An arginine stood out on one helix of the target, a TetR-like C-terminal domain-containing protein from Streptosporangiaceae. It offered a charged tip for pairing and a long stem for packing, beside a largely hydrophobic surface. The binder was a 123-residue nanobody (VHH).

Target sequence: MPDRIAGWERLFDHVDRHHRLYAALLGRRGDPSFSARLREHCVELARDRLRNVRDHNASDTGQEMPPGELELVFAANLTLTAIIWWLEQHRPLPARQMAEAVVRFATQGYFGALSLDVLPPRP

Starting nanobody: QVQLQESGGGLVQAGGSLRLSCAASERINGNYFVGWFRQAPGREREFLAQIKWKDGETYYAESVKDRTTISRDNAKNTVYLEMNNLNADDTGIYFCAALRVTMDGGFEFELYWGQGTQVTVSS

The predicted pose of the binder on its target:
Amino acid sequence: MPDRIAGWERLFDHVDRHHRLYAALLGRRGDPSFSARLREHCVELARDRLRNVRDHNASDTGQEMPPGELELVFAANLTLTAIIWWLEQHRPLPARQMAEAVVRFATQGYFGALSLDVLPPRP
Amino acid sequence: QVQLQESGGGLVQAGGSLRLSCAASERINGNYFVGWFRQAPGREREFLAQIKWKDGETYYAESVKDRTTISRDNAKNTVYLEMNNLNADDTGIYFCAALRVTMDGGFEFELYWGQGTQVTVSS
């Protein structure tokens, strides 16, 4: 099976191996402007990727804020929030469990990831 | 793989200045944050300053920003740290670090450290 978790696990494994550094950079004692700039960079990376995909698939509409900008902001912030929370809690879960949680939110959404399938169907 | 080499350390008089260089073995592109850390004996590594390579923005730890300058020579792939008005608390090993942040399916962090250069501040 393709392992959608493997890339995220590599990220959390990396942060785990260097946790004292990342806690110093991103944690409560870190420089808030570093985490803000990292977030901005991550959003820009995601935006560039989305733009390239759309250029290959769509006409040149030139629309100013394409659909998905909010989702890109969510993706960058999900990643950083997960890392920061994990570091602040002194890494209470293994890297693989962190990766599984992120992938679950990314693929199933809030209700799916929490097993809250009691949300009524839309009319 | 980026390799980083610091130089310029040594013995410095209290009240003096340090000027360190960090040369990168490969071209540094816009996906990098490059900066300086230090480690005093018996303490954790401490963030000092960094440059976001894409736009050249600089960021400083609050504790040293009044007397510290980070700069770069983009053509030489080199980052510099200048710190003035040194005291004994500035003694330690100074490390150059490069963090590469990219997106390939997900966000990917790669962290590279130099070997460090000793700075000793004497009275």

All structures and binding effects here were computed, and none was tested experimentally. Numbering runs sequentially along each chain rather than following an antibody scheme.

That arginine, target Arg37, initially met Glu57 and Tyr59 from the binder's CDR2 loop and Phe33 from CDR1. CDR3 laid Val101, Met103, Phe107, Phe109 and Leu111 across the target's helices, while framework residues covered target Leu21 and Leu25. This design was the first lead, and each candidate was made from the current lead, the best design so far.

Against the target, the K52L+F109Y candidate was predicted to perform far worse than the current lead. In the lead, CDR2's Lys52 only grazed target Arg37 and His41, whereas CDR3's Phe109 nestled among target Leu11, His14, Tyr22, Leu38 and Ile83. The candidate could not be placed reliably. An added hydroxyl may suit that mostly oily pocket poorly, though either edit could have been responsible.

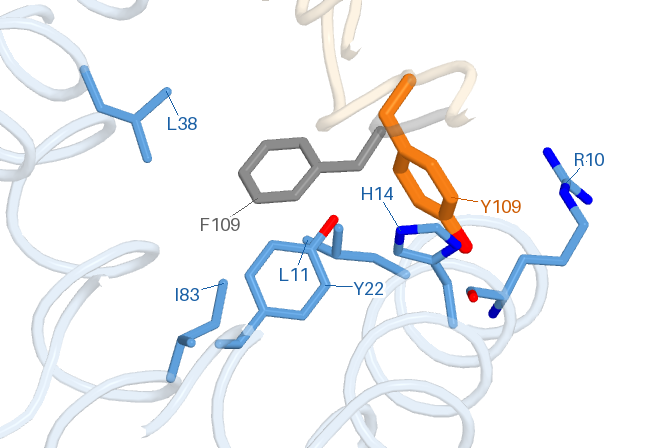
F109Y is overlaid on the earlier pose near target Leu11, His14, Tyr22 and Ile83, with the old side chain gray, the new one orange and target residues blue. These views use one predicted model apiece and draw its polar contacts as dashes; only those that persist from model to model count as bonds in the text.

Note that F33V was expected to weaken the complex severely. The CDR1 phenylalanine had rested against target Phe34, Arg37, Leu38 and His41, and with valine no trustworthy binding arrangement emerged. Valine is also hydrophobic, so the missing ingredient was probably the ring's reach and flat face.

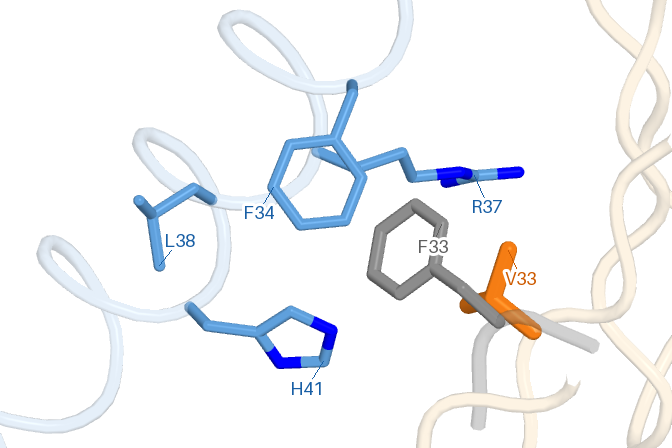
F33V is shown with target Phe34, Arg37, Leu38 and His41.

So, G106A+F107Y versus the current lead: the candidate was predicted to bind tighter, and both CDR3 edits were carried forward. Gly106 had lacked a stable partner, but alanine touched target Gly7 and Trp8. Tyr107 kept phenylalanine's contacts with target Cys42, Leu45, Ala76 and Thr79, reached Trp8, and hydrogen-bonded to the Cys42 backbone. A hydroxyl is easier to bury when it finds such a partner, although the two edits' contributions could not be separated.

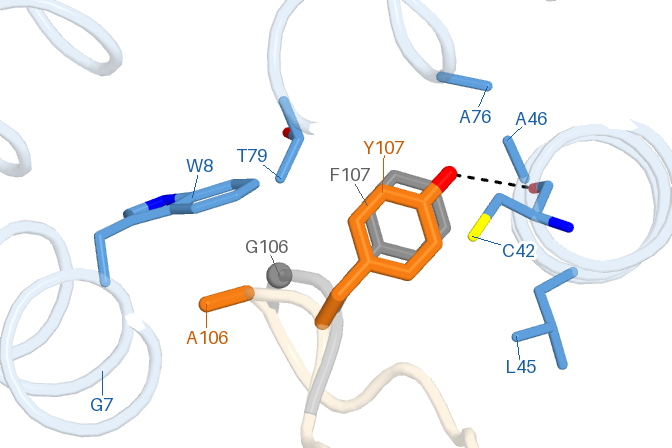
G106A+F107Y is shown with target Gly7, Trp8, Cys42, Leu45, Ala76 and Thr79.

The F33Y+Y59W candidate performed far worse than the current lead in the predictions. Binder Phe33 had lain along the helix bearing target Arg37, while Tyr59 in CDR2 touched target Ser33 and hydrogen-bonded to that arginine. Both replacements were larger and may have crowded the helix, but without a dependable model of the complex, neither could be singled out.

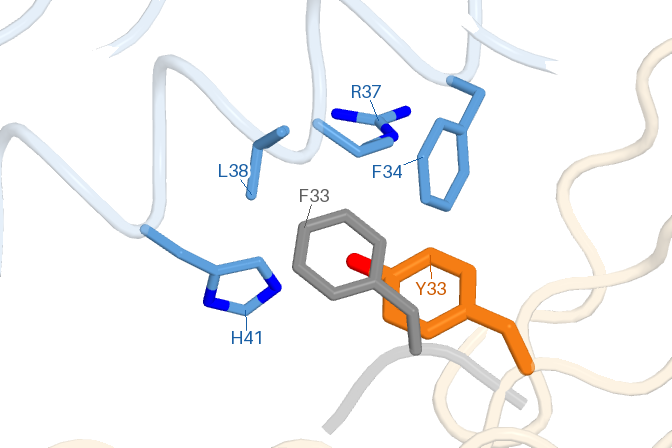
F33Y appears beside target Phe34, Arg37, Leu38 and His41.

A106R was expected to weaken the complex. Like alanine, the new CDR3 arginine touched target Gly7 and Trp8, but it brought its positive charge near target Arg10. Elsewhere, binder Tyr107 lost contact with target Trp8, and binder Tyr59 lost its hydrogen bond to target Arg37. Repulsion and extra bulk were both plausible causes.

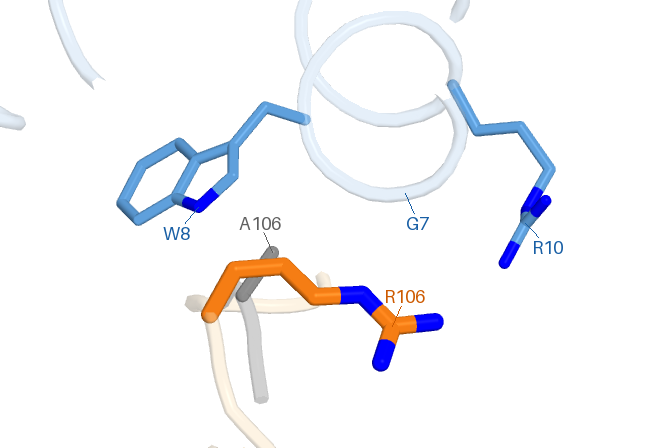
A106R is drawn with target Gly7, Trp8 and Arg10.

Next, V101Q+F109V versus the current lead: predicted binding was far weaker. In CDR3, Val101 had leaned on target Leu38 and His41, with a backbone hydrogen bond to the latter, and Phe109 had occupied the pocket around target Tyr22. The candidate found no convincing position on the target. Added polarity at 101, lost volume at 109, or both could account for that.

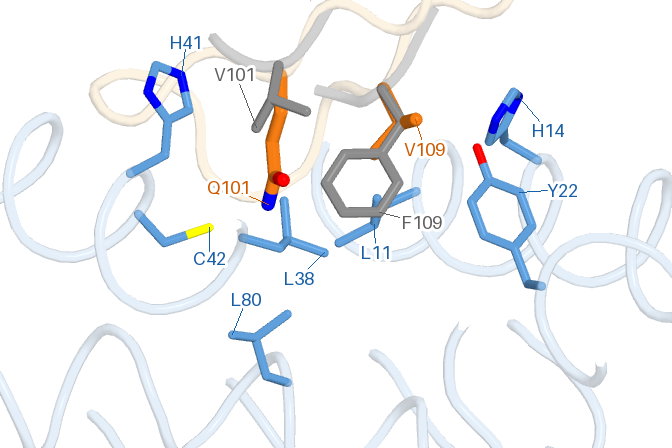
V101Q+F109V is superimposed on the earlier pose, with target Leu11, His14, Tyr22, Leu38 and His41.

Against the target, Y107I was predicted to perform worse than the current lead. The CDR3 isoleucine still touched target Cys42, Ala76 and Thr79 and added Leu80, but gave up Trp8, Leu45 and the hydrogen bond to Cys42. Nearby, binder Phe109 traded target Ile83 for Leu38. Hydrophobic bulk alone apparently could not replace tyrosine's ring and hydroxyl.

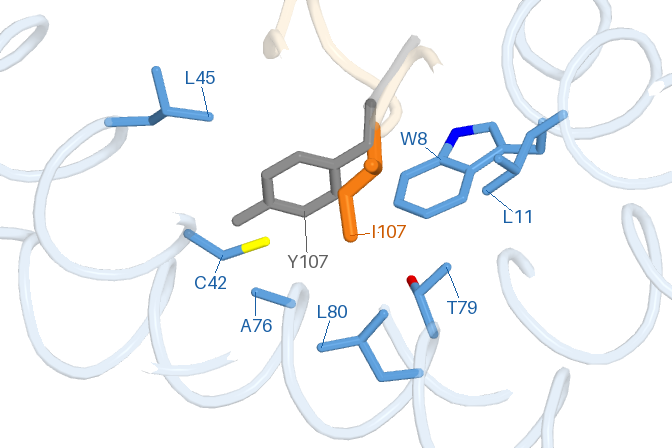
Y107I appears among target Trp8, Cys42, Leu45, Ala76, Thr79 and Leu80.

Note that D55G+Y59F was expected to strengthen the complex, so both CDR2 edits joined the lead. Position 55 had no lasting target contact before or after. Phe59 stayed against target Ser33 and Arg37 but lacked tyrosine's hydrogen bond to the arginine. These contacts did not explain the gain, though they suggested that this hydrogen bond was dispensable.

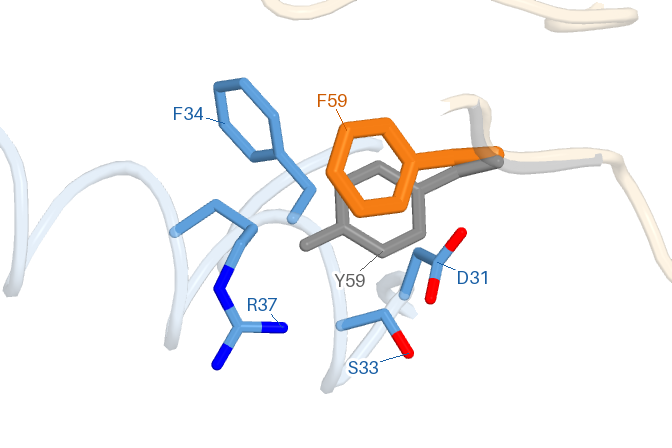
Y59F is shown with target Asp31, Ser33, Phe34 and Arg37.

So, E57Q+A106I versus the current lead: the candidate bound more weakly in the model. In CDR2, neutral Gln57 still touched target Arg37 and removed a like-charge encounter with target Glu40, but forfeited the salt bridge to Arg37. In CDR3, Ile106 kept alanine's partners. Binder Lys52 lost contact with target Arg37, and binder Tyr107 with target Trp8. That last loss echoed A106R and hinted at crowding, although the missing salt bridge could have mattered as much.

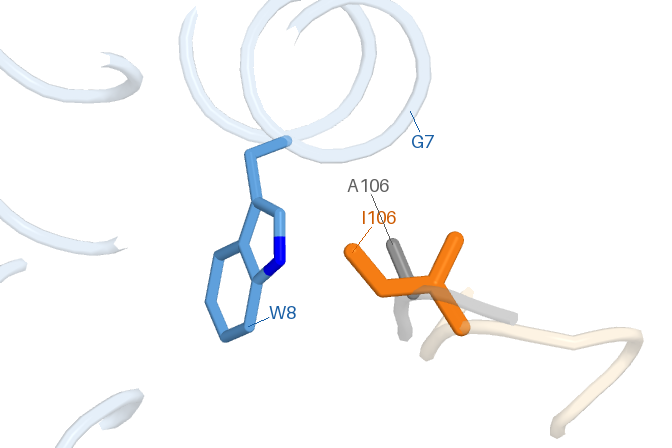
A106I is drawn beside target Gly7 and Trp8.

The F109H+E110Q candidate was predicted to fare far worse than the current lead. In CDR3, Phe109 had contacted target Leu11, His14, Tyr22 and Ile83, while Glu110 merely brushed His14. No reliable complex emerged. Histidine's smaller, more polar ring seemed the likelier problem, but the lost charge at 110 could not be excluded.

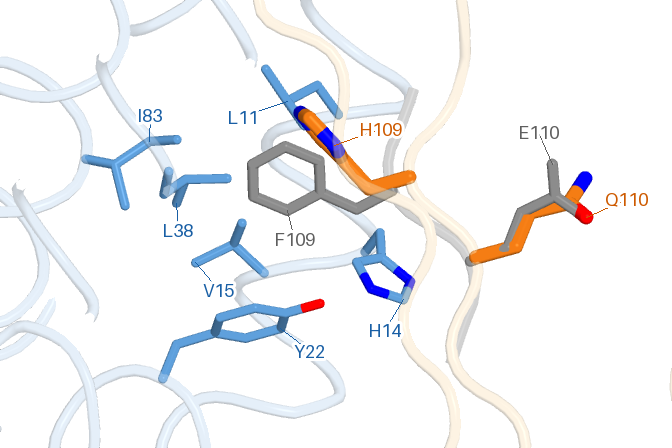
F109H+E110Q is overlaid on the earlier pose near target Leu11, His14, Tyr22 and Ile83.

K52Y was expected to strengthen the complex, and the candidate became the current lead. The CDR2 lysine had by now settled against target Arg37. Tyrosine kept that contact and also reached target His41, both packing and hydrogen-bonding there, although binder Phe33 lost touch with His41. A neutral ring with a polar tip plausibly suited this spot better than a positive charge beside an arginine.

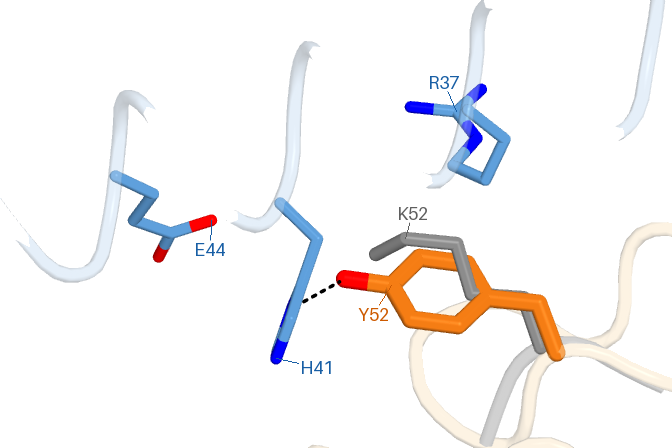
K52Y is shown with target Arg37, His41 and Glu44.

Then Y107K+F109Y versus the current lead: computed binding was far weaker. Binder Tyr107 had been hydrogen-bonded to target Cys42 amid mostly nonpolar neighbours, and the pocket around binder Phe109 now included target Val15. The candidate's placement was too uncertain to read new contacts. Burying a charge and an extra hydroxyl from CDR3 was probably costly, in unknown shares.

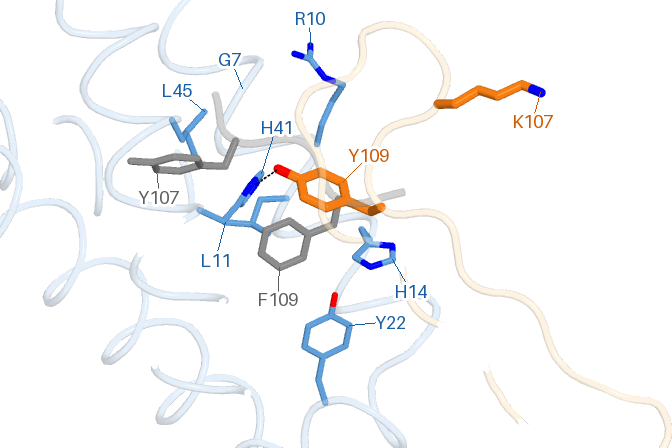
Y107K+F109Y appears with target Arg10, Leu11, His14, Tyr22, His41 and Leu45.

Against the target, F109S was predicted to perform far worse than the current lead. Small, polar serine replaced the CDR3 ring that had spanned target Leu11, His14, Val15, Tyr22 and Ile83, and no credible binding arrangement remained. Earlier edits at 109 had all come in pairs. This one showed that changing Phe109 alone could undo the modelled interface, probably by leaving its pocket unfilled.

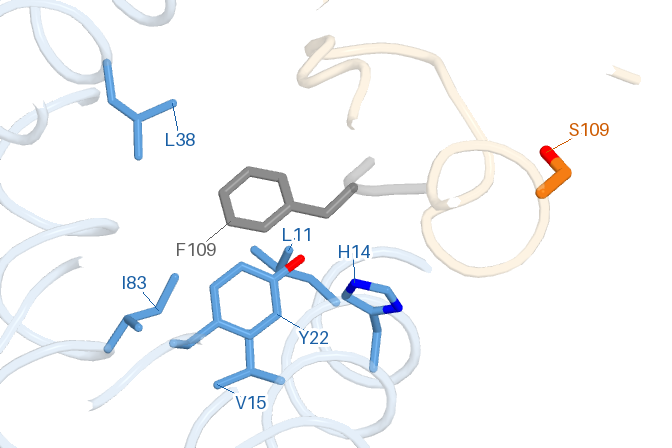
F109S is superimposed on the earlier pose among target Leu11, His14, Val15, Tyr22 and Ile83.

Note that Q50M+T102Y was expected to leave the complex about as stable as before, so neither edit was kept. In CDR2, Met50 lay against target Phe34 as glutamine had, and in CDR3, Tyr102 skimmed target Leu45 as threonine had. A salt bridge appeared between binder Glu108 and target Arg10 without evident net benefit.

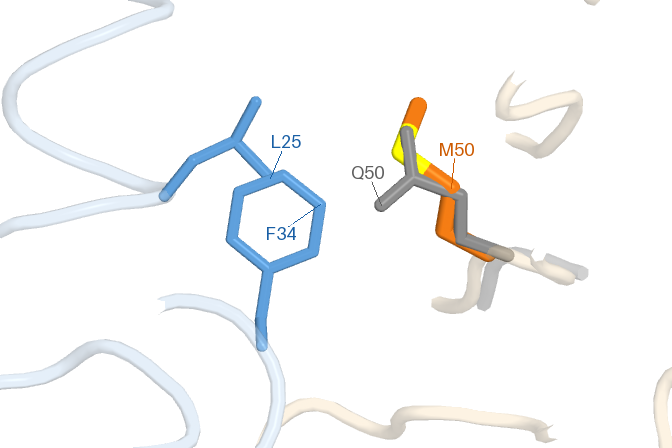
Q50M is drawn with target Leu25 and Phe34.

So, G30K+N31Y versus the current lead: they were predicted to bind about equally, and the lead stood. In CDR1, Gly30 had grazed target His41, and lysine made only glancing contact with His41 and Asp48. Position 31 switched from target His41 to Leu45, while binder Phe33 regained His41. The contacts seemed to have been rearranged with little net effect.

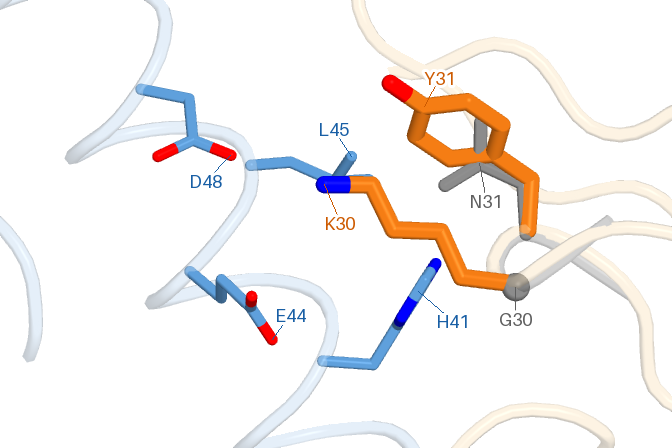
G30K+N31Y is shown with target His41, Glu44, Leu45 and Asp48.

The best design overall carried K52Y+D55G+Y59F+G106A+F107Y. It was predicted to bind far better than the starting nanobody, with a confidently modelled interface.

Final sequence: QVQLQESGGGLVQAGGSLRLSCAASERINGNYFVGWFRQAPGREREFLAQIYWKGGETFYAESVKDRTTISRDNAKNTVYLEMNNLNADDTGIYFCAALRVTMDGAYEFELYWGQGTQVTVSS

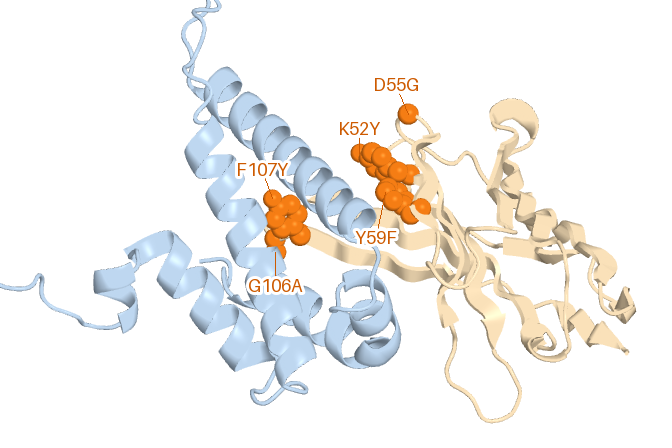
The whole final complex shows the target in pale blue and the binder in pale orange, with side chains that differ from the start as orange spheres.

For this target, the predictions favored aromatic rings at the heart of the interface. Binder Phe109 filled the pocket around target Leu11, Tyr22 and Ile83, and binder Phe33 covered target Phe34, Arg37 and Leu38. Tyrosine was favored where its hydroxyl had a partner: at binder 107 with the target's Cys42 backbone, and at binder 52 with target His41. The favored binder also had a small alanine at 106, valine at 101, and Phe59 and Glu57 against target Arg37, although the evidence for these came largely from paired edits. Binder positions 30, 31, 50 and 102 tolerated the replacements tried, and the framework contacts went untested.

The predictions argued against giving up the rings at binder 33, 107 or 109, or placing a bulky or positive side chain at 106. Less directly, they discouraged adding a hydroxyl to Phe33 or Phe109, making 101 polar, charging 107 or neutralizing Glu57.